# Designing a minibinder against an RpiR-family regulator

The target is an RpiR-family transcriptional regulator from Bacillota, or possibly one domain of it.

Target sequence: MNENLTIIDLISEKHIVLRREVENRWADSEEEDISHTEALLLAKISMGKISLAEIARQANISRQAMFKCAKKLEERGYLVFVTNEHGNKYTELTLKGNDYCKRSQELKEELENKIADVLGKEQVKMLKELLNKNWI

Starting binder sequence: MTLQEARRELIAAANELYKEAKELRLSEDDLIPLAYILYMYGDESFDDFSDDNYESTFAAARRTAEDNDFSPELAERFLSALDRFEALLQQ

A model of the two together, with the target as the first chain:
């Protein structure tokens, strides 16, 4: 362990390594390329009804950038713009979008299992529990 | 009138105009500014608009309302609501 690095730097370094590994495995699956922002958008939509404006706020990107991202994903067939029964405007995943989210989740679970083979299942469970807590 | 009241009126007016825009089969270029307003300003739980560069989109939305064969009542309602909302944003 590098004792000079804070957890801020260690988390950042691990995020870069893990994101690259996910991207590499995704590329090997002969799937269409999905950017980090696109993946975040699709994941947020899959978790529930949330407006594009709120997703943009949570992701710390402009509304214009998020709207352009959503329009491109609609053109590629991953999502549609819809109105719910109360007149509110949202996005929903298509079958293609849902299939992406399922395959993306499966890939991440496979990688997590390999991490557990190295670190131990209990250590991964504890790490996930700590990451899910409010720290600040 | 509060910003949230102006937003609600703008969204109501934009919804009606958007429905007519689809009935008129307007181009995607004409629809996009209306859709932006509806999908990016339609969340009543969200009140921080300070980081949005809305001016070009609102101008495009005005052109859509002015340059097409909308019902005059719908176009006037939308244009008035947009003007009021934008004025409150600039305070």
């Amino acid at each position: 362990m590098n004792e000079n690095l804070t957890i801020i730097d260690l988390i950042s370094e691990k995020h870069i390594v893990l994101r690259r590994e996910v991207e590499n495995r995704w590329a090997d699956s002969e799937e269409e390329d999905i950017s980090h922002t696109e993946a975040l958008l699709l994941a947020k939509i899959s978790m529930g009804k949330i407006s594009l404006a709120e997703i943009a706020r949570q992701a710390n990107i402009s509304r214009q950038a998020m709207f352009k991202c959503a329009k491109k994903l609609e053109e590629r067939g991953y999502l549609v713009f819809v109105t719910n029964e109360h007149g509110n405007k949202y996005t929903e995943l298509t079958l293609k979008g849902n299939d992406y989210c399922k395959r993306s989740q499966e890939l991440k679970e496979e990688l997590e299992n390999k991490i557990a083979d190295v670190l131990g299942k209990e250590q991964v469970k504890m790490l996930k529990e700590l990451l899910n807590k409010n720290w600040i | 009138m509060t910003l949230q009241e102006a937003r609600r009126e703008l969204i109501a007016a934009a919804n009606e105009l958007y429905k007519e825009a689809k009935e008129l089969r307007l181009s995607e270029d004409d629809l996009i500014p209306l859709a932006y307003i509806l999908y990016m300003y339609g969340d009543e739980s969200f009140d921080d608009f300070s980081d949005d560069n809305y001016e070009s989109t609102f101008a495009a939305a005005r052109r859509t309302a002015e340059d097409n064969d909308f019902s005059p009542e719908l176009a006037e309602r939308f244009l008035s609501a947009l003007d009021r909302f934008e004025a409150l944003l600039q305070q």

All structures and binding effects described here are predictions from computer models of the interface, not measurements.

## The binder's second helix

Round 1 puts phenylalanine in place of Tyr41, in the binder's second helix. The starting design has no reliable docked position, so the tyrosine has no known contacts. The variant ranks about level with the start, which remains the parent sequence. Removing the hydroxyl leaves the docking just as uncertain.

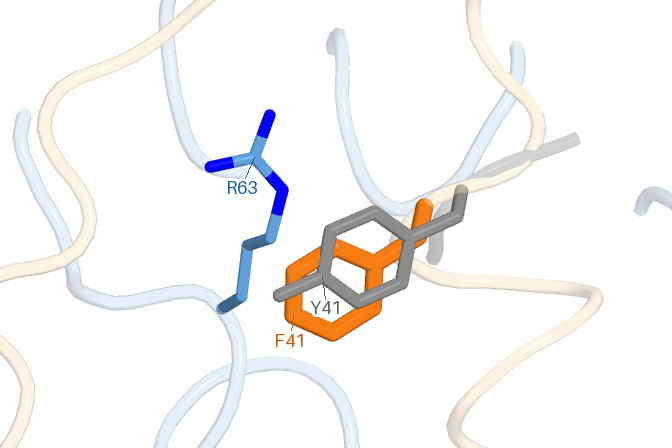
Phenylalanine in place of Tyr41 near target Arg63, with the old side chain gray, the new one orange and target residues blue. In every panel, a dashed line is a polar contact in that particular model; the discussion ignores those that don't recur across predictions.

Round 2 tries valine in place of Leu38, on the same helix and likewise without assignable contacts. This design ranks higher and becomes the parent sequence. The binder now docks, with Val38 grazing Lys89 on a target strand. So light a contact hardly explains the gain, though a shorter side chain may let the helix approach more closely.

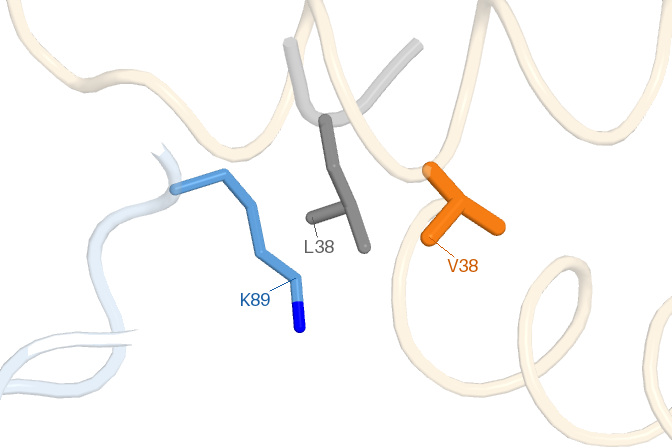
Valine in place of Leu38, with target Lys89.

Round 3 combines glutamine in place of Ala35, which rests against target Phe67, with leucine in place of Phe49, a loop residue with no lasting target contact. The pair is predicted to bind more tightly, and both substitutions are carried forward.

Gln35 keeps the Phe67 contact and adds a hydrogen bond to target Lys71, while Leu49 brushes target Arg63. The whole binder also shifts. Its Asn15 gains a hydrogen bond to Lys89, its Glu28 a salt bridge to Lys71, and its Phe46 a contact with Arg57. In exchange, binder Ile32 leaves Lys68, Tyr39 leaves Phe67, and Glu44 loses a hydrogen bond to Asn88. Neither substitution can be credited alone.

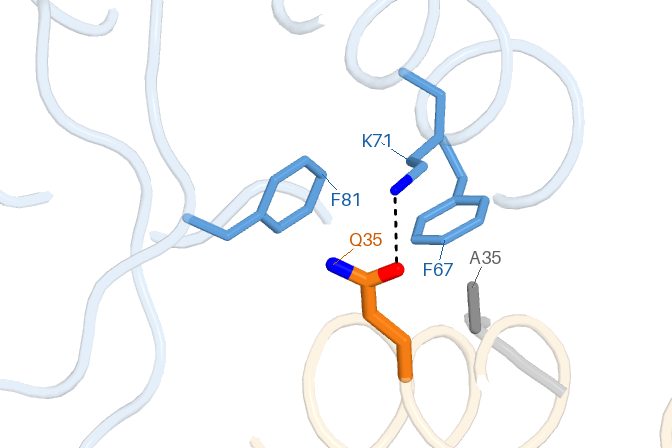
Glutamine in place of Ala35, with target Phe67, Lys71 and Phe81.

Round 4 places arginine at position 41, where the binder's tyrosine lightly touches target Arg63. The variant scores far below the parent sequence and is dropped. It no longer docks convincingly. Trading an aromatic ring for a charged group may be costly here, and facing another arginine could add repulsion.

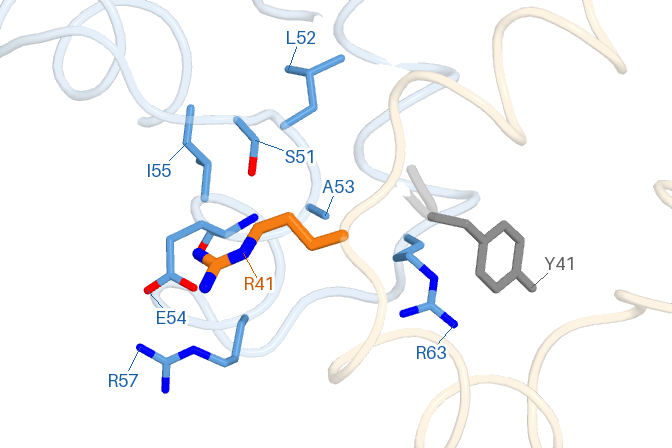
Arginine in place of Tyr41, laid onto the parent's pose near target Ala53, Glu54, Arg57 and Arg63.

## The central contacts and the neighboring loop

Round 5 has valine in place of Glu28 and proline in place of Met40. The glutamate forms a salt bridge with target Lys71, and the methionine nestles among target Leu52, Ala53, Arg63 and Phe67. The result is expected to be a much weaker binder, so the parent sequence stands. No dependable binding position emerges. Valine cannot form a salt bridge, while proline lacks methionine's reach and tends to disrupt helices, so either could be responsible.

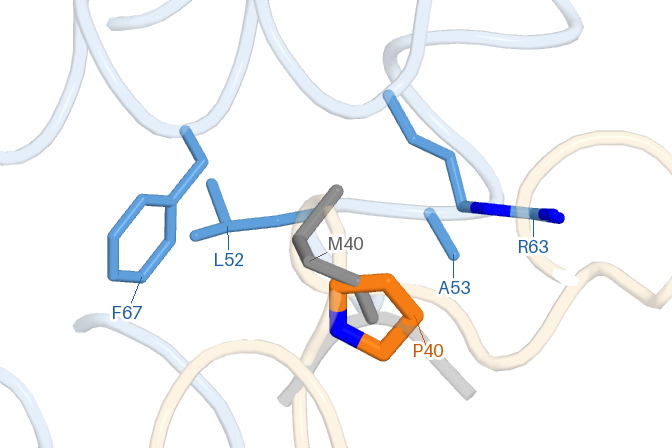
Proline in place of Met40, laid onto the parent's pose with target Leu52, Ala53, Arg63 and Phe67.

Round 6 introduces tryptophan in place of Gln35 and leucine in place of Asp43. Gln35 contacts target Phe67 and Lys71. Asp43, in the loop after the helix, sits against target Ser51 and hydrogen-bonds to it, despite the like charge of target Glu54 nearby. The combination is predicted to be very harmful and is discarded. Docking becomes uncertain, perhaps because tryptophan crowds the interface or because leucine cannot hydrogen-bond to the serine.

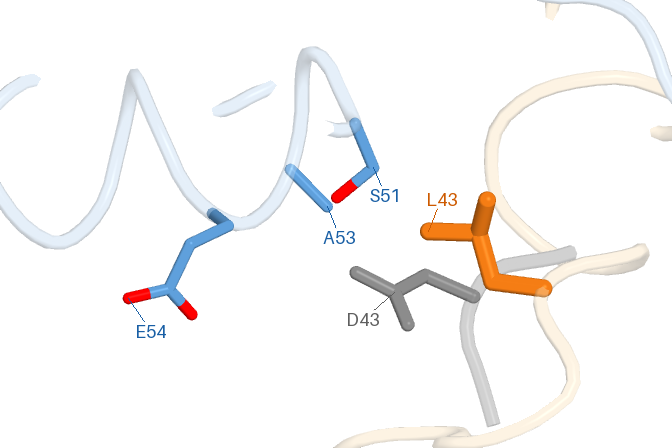
Leucine in place of Asp43, with target Ser51, Ala53 and Glu54.

Round 7 pairs alanine in place of Val38, now packed against target Lys89, with phenylalanine in place of Asp43, the partner of target Ser51. It ranks far lower, and neither substitution is kept. The model again cannot place the binder reliably. Both hydrophobic replacements of Asp43 accompany large losses, suggesting a need for a polar group, but here alanine may also be too small to reach Lys89.

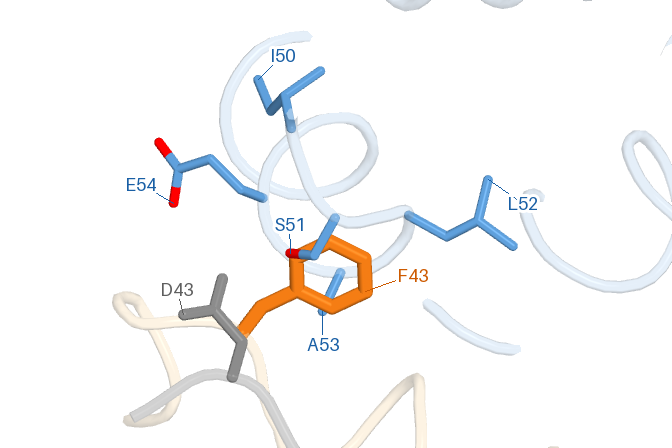
Phenylalanine in place of Asp43, laid onto the parent's pose near target Ser51, Ala53 and Glu54.

## The third helix and the surface around Phe67

Round 8 tests isoleucine in place of Tyr54, a residue of the binder's third helix that makes no persistent target contact. The substitution is predicted to be harmless but brings no gain, and the parent sequence is retained. Isoleucine also stays clear of the target, which probably explains the tolerance. Binder Asp52 loses its contact with target Arg63 at no evident cost.

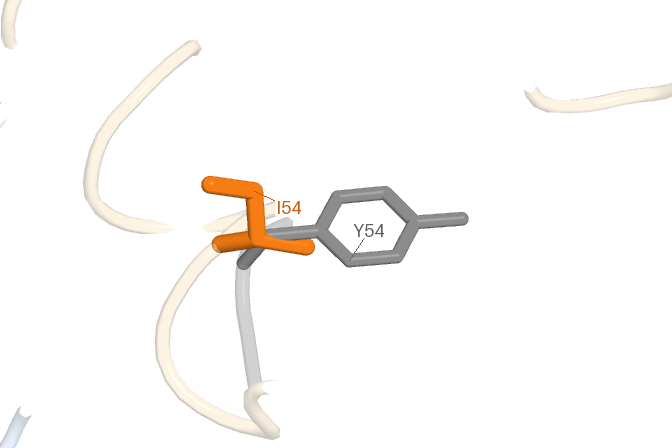
Isoleucine in place of Tyr54, with no target residue close enough to draw.

Round 9 uses glutamate in place of Gln35, which meets target Phe67 and Lys71, and phenylalanine in place of Tyr41, which skims target Arg63. Predicted binding is much weaker, and the variant is set aside. It has no well-defined binding position. Phe41 made little difference in round 1, which casts suspicion on the glutamate, although that comparison involved designs that did not dock reliably.

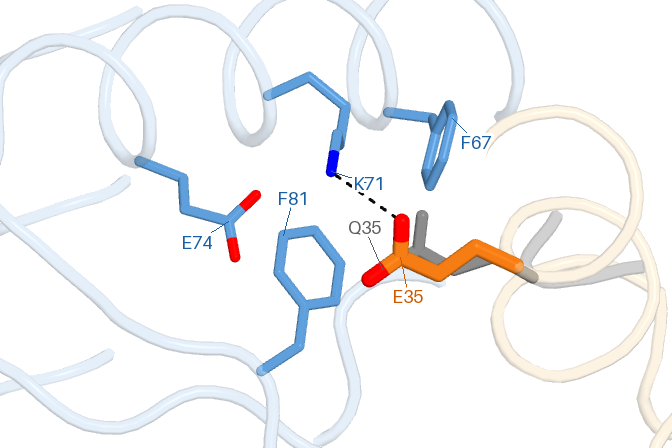
Glutamate in place of Gln35, with target Phe67, Lys71, Glu74 and Phe81.

Round 10 puts aspartate in place of both Tyr36 and Met40. The tyrosine lies across target Arg63, Gln64 and Phe67, next to the methionine's site among Leu52, Ala53, Arg63 and Phe67. This design scores far below the parent sequence and is rejected. Its docking is unresolved. Although Arg63 offers a positive charge, short carboxylates probably cannot replace large side chains on a partly hydrophobic surface, and burying them means stripping away their water.

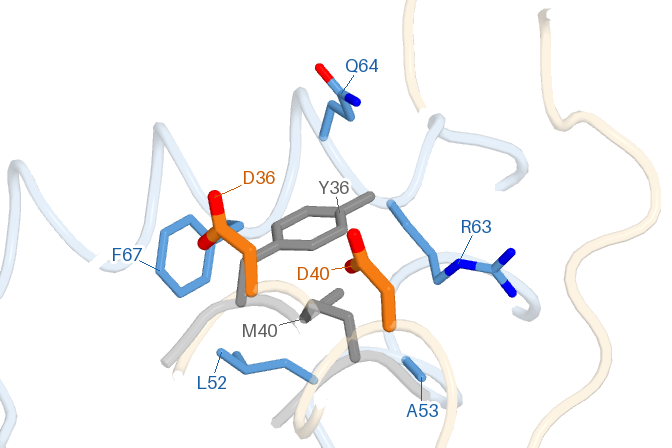
Aspartate in place of Tyr36 and Met40, laid onto the parent's pose with target Leu52, Ala53, Arg63, Gln64 and Phe67.

Round 11 brings valine in place of Ile32, which only just reaches target Phe67, and phenylalanine in place of Tyr36, which covers target Arg63, Gln64 and Phe67. The variant is expected to be a stronger binder and becomes the parent sequence.

Val32 now packs properly against Phe67, and Phe36 keeps the tyrosine's partners. Binder Met40 gains a contact with target Met66 and a backbone hydrogen bond to Arg63. The slightly smaller side chains may let the helix sit more snugly, but this round does not separate their effects.

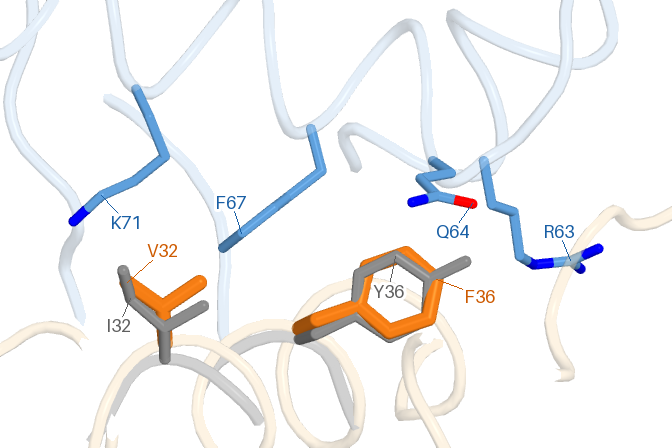
Valine in place of Ile32 and phenylalanine in place of Tyr36, with target Arg63, Gln64, Phe67 and Lys71.

Round 12 tests glutamate in place of Gln35 on its own. In this parent sequence, the glutamine lies against target Phe67, Lys71 and Phe81 and hydrogen-bonds to Lys71. The substitution is predicted to be very harmful, so glutamine stays.

Glu35 forms a salt bridge with Lys71 and still touches Phe67, but no longer packs against Lys71 or Phe81. A neutral amide probably suits these aromatic surroundings better than a carboxylate, which is costlier to bury. A new salt bridge need not improve a design.

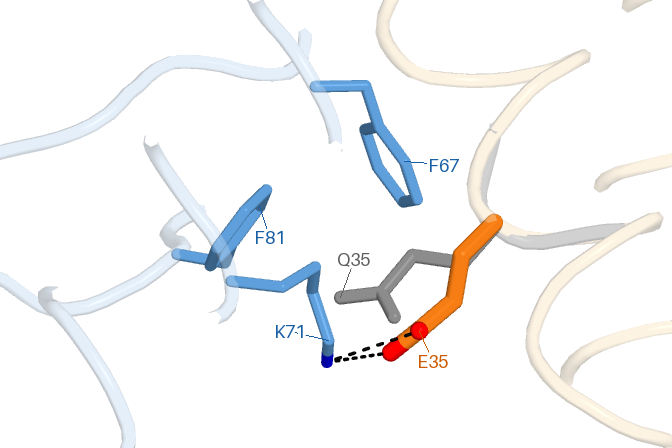
Glutamate in place of Gln35, with target Phe67, Lys71 and Phe81.

## Contacts around Lys89 and Arg63

Round 13 puts glycine in place of Asn15, which reaches from the binder's first helix to hydrogen-bond with target Lys89. The design ranks far lower and is not kept. Glycine makes no lasting target contact, and binder Tyr41 also loses its packing against Arg63. The missing hydrogen bond is a likely cause, though glycine may also loosen the helix.

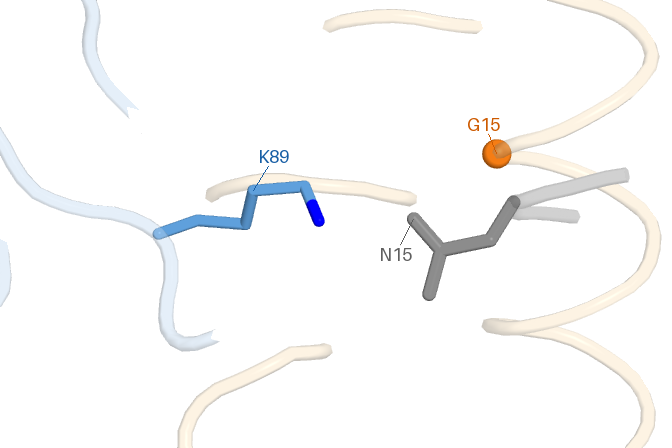
Glycine in place of Asn15, with target Lys89.

Round 14 tries asparagine in place of Phe46, a binder loop residue leaning on target Glu54 and Arg57. The variant is predicted to bind more tightly and takes over as the parent sequence. Asn46 rests against target Ala53 and hydrogen-bonds to its backbone, as well as to Glu54 and Arg63. An amide both donates and accepts hydrogen bonds, which probably suits this mixture of charges better than a nonpolar ring.

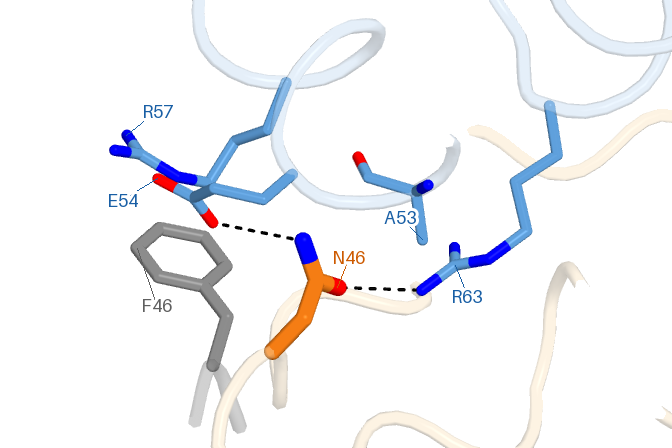
Asparagine in place of Phe46, with target Ala53, Glu54, Arg57 and Arg63.

Round 15 examines aspartate in place of Tyr41, whose ring now packs against target Arg63. This is expected to be a far weaker binder, and tyrosine is retained. The variant cannot be docked with confidence. Since both charge signs fare badly here, the position probably depends more on an uncharged ring lying against the arginine than on charge pairing.

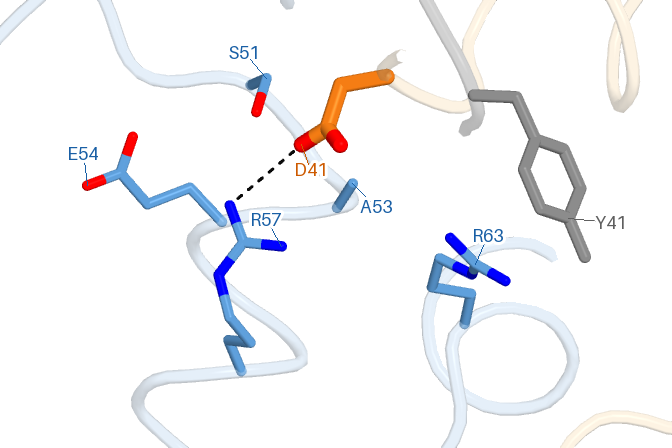
Aspartate in place of Tyr41, with target Ala53, Glu54, Arg57 and Arg63.

## The helix bearing Arg63 and the adjacent strands

Round 16 restores tyrosine in place of Phe36, which contacts target Arg63, Gln64 and Phe67. The two designs score about the same, and the parent sequence keeps phenylalanine. Tyr36 touches the same residues, although target Arg63 loses its packing with binder Tyr41 and its salt bridge with binder Asp52. Either ring appears adequate, which suggests that Val32 supplied more of the gain in round 11.

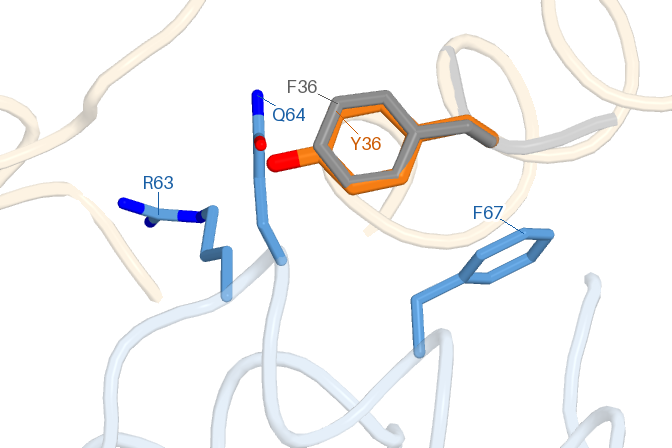
Tyrosine in place of Phe36, with target Arg63, Gln64 and Phe67.

Round 17 places tyrosine at position 57 of the binder's third helix, where threonine hydrogen-bonds to target Gln64. The substitution is predicted to be helpful and is carried forward. Tyr57 gives up that bond but spreads across target Gln64, Phe67 and Lys68. Binder Asp51 also gains packing against target Arg63, while binder Asp52 loses its salt bridge there. The broader contact of the ring probably outweighs the lost polar interactions.

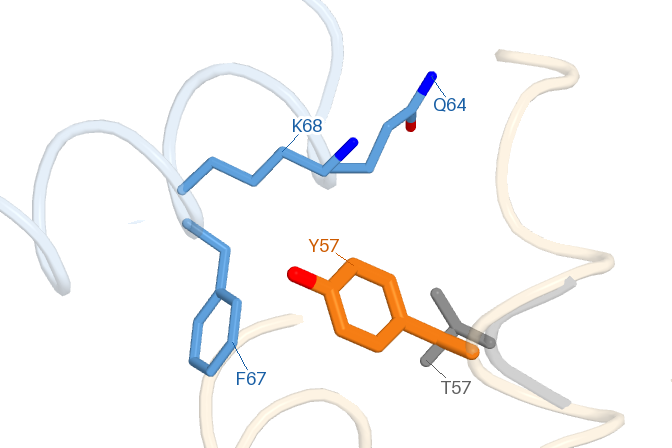
Tyrosine in place of Thr57, with target Gln64, Phe67 and Lys68.

Round 18 combines phenylalanine in place of Tyr39 with glutamate in place of Tyr41. Tyr39 lies on the target's strands against Phe81, Val82, Lys89 and Tyr90, and hydrogen-bonds to the Val82 backbone. Tyr41 rests on target Arg63. The variant scores far below the parent sequence and is discarded.

Phe39 loses the hydrogen bond and the Tyr90 contact, while Glu41 forms a salt bridge with Arg63. Binder Asp43 also stops packing on target Ser51, and binder Asn46 pulls away from target Ala53. Either substitution may be to blame, but the result agrees with the other charged replacements at position 41.

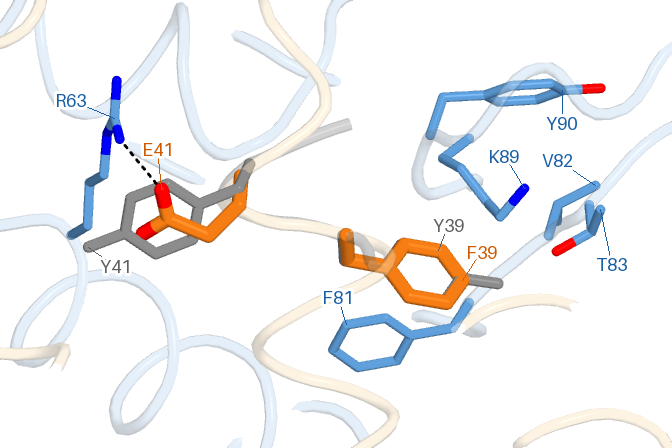
Phenylalanine in place of Tyr39 and glutamate in place of Tyr41, with target Arg63, Phe81, Val82, Lys89 and Tyr90.

## What the target wants from a binder

The best design comes from round 17. It ranks far above the start and has a confidently predicted interface. Its substituted residues are Val32, Gln35, Phe36, Val38, Asn46, Leu49 and Tyr57.

Final binder sequence: MTLQEARRELIAAANELYKEAKELRLSEDDLVPLQFIVYMYGDESNDDLSDDNYESYFAAARRTAEDNDFSPELAERFLSALDRFEALLQQ

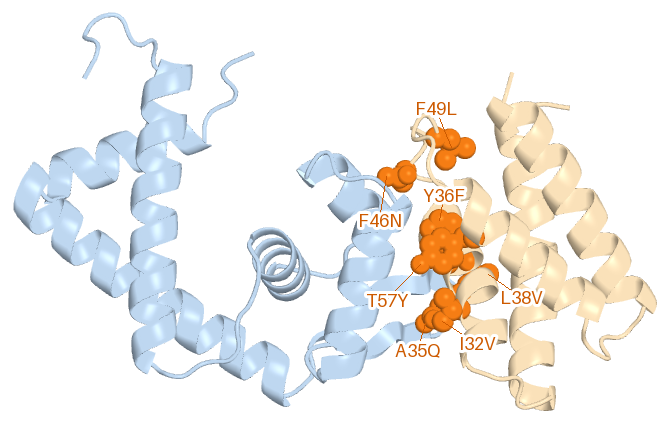
The final complex, with the target pale blue, the binder pale orange and side chains that differ from the start shown as orange spheres.

The predictions favor uncharged side chains around target Phe67. On the binder, this means a compact valine at 32, glutamine at 35, phenylalanine or tyrosine at 36, and tyrosine at 57. Binder Met40 reaches between target Leu52, Ala53, Met66 and Phe67, although it was only ever replaced alongside another residue.

Against the target's strands, the favored design uses Val38 and a hydrogen-bonding Asn15 to engage Lys89. Its Tyr39 supplies both a ring and a hydroxyl for the Val82 backbone, a role not tested in isolation.

Around target Arg63, the predictions favor an aromatic ring at binder position 41 and a polar loop. Asn46 hydrogen-bonds to target Ala53, Glu54 and Arg63, and Asp51 forms a salt bridge with Arg63. Binder Asp43 pairs with target Ser51 and binder Glu28 with target Lys71, though the evidence for keeping these comes only from combined substitutions.

The predictions argue against glycine at 15, glutamate at 35 and either charge at 41. Less directly, they disfavor aspartate at 36 and 40, proline at 40 and hydrophobic residues at 43. Although the target presents several lysines and arginines, the models favor keeping close packing and neutral hydrogen bonds over trading them for new salt bridges.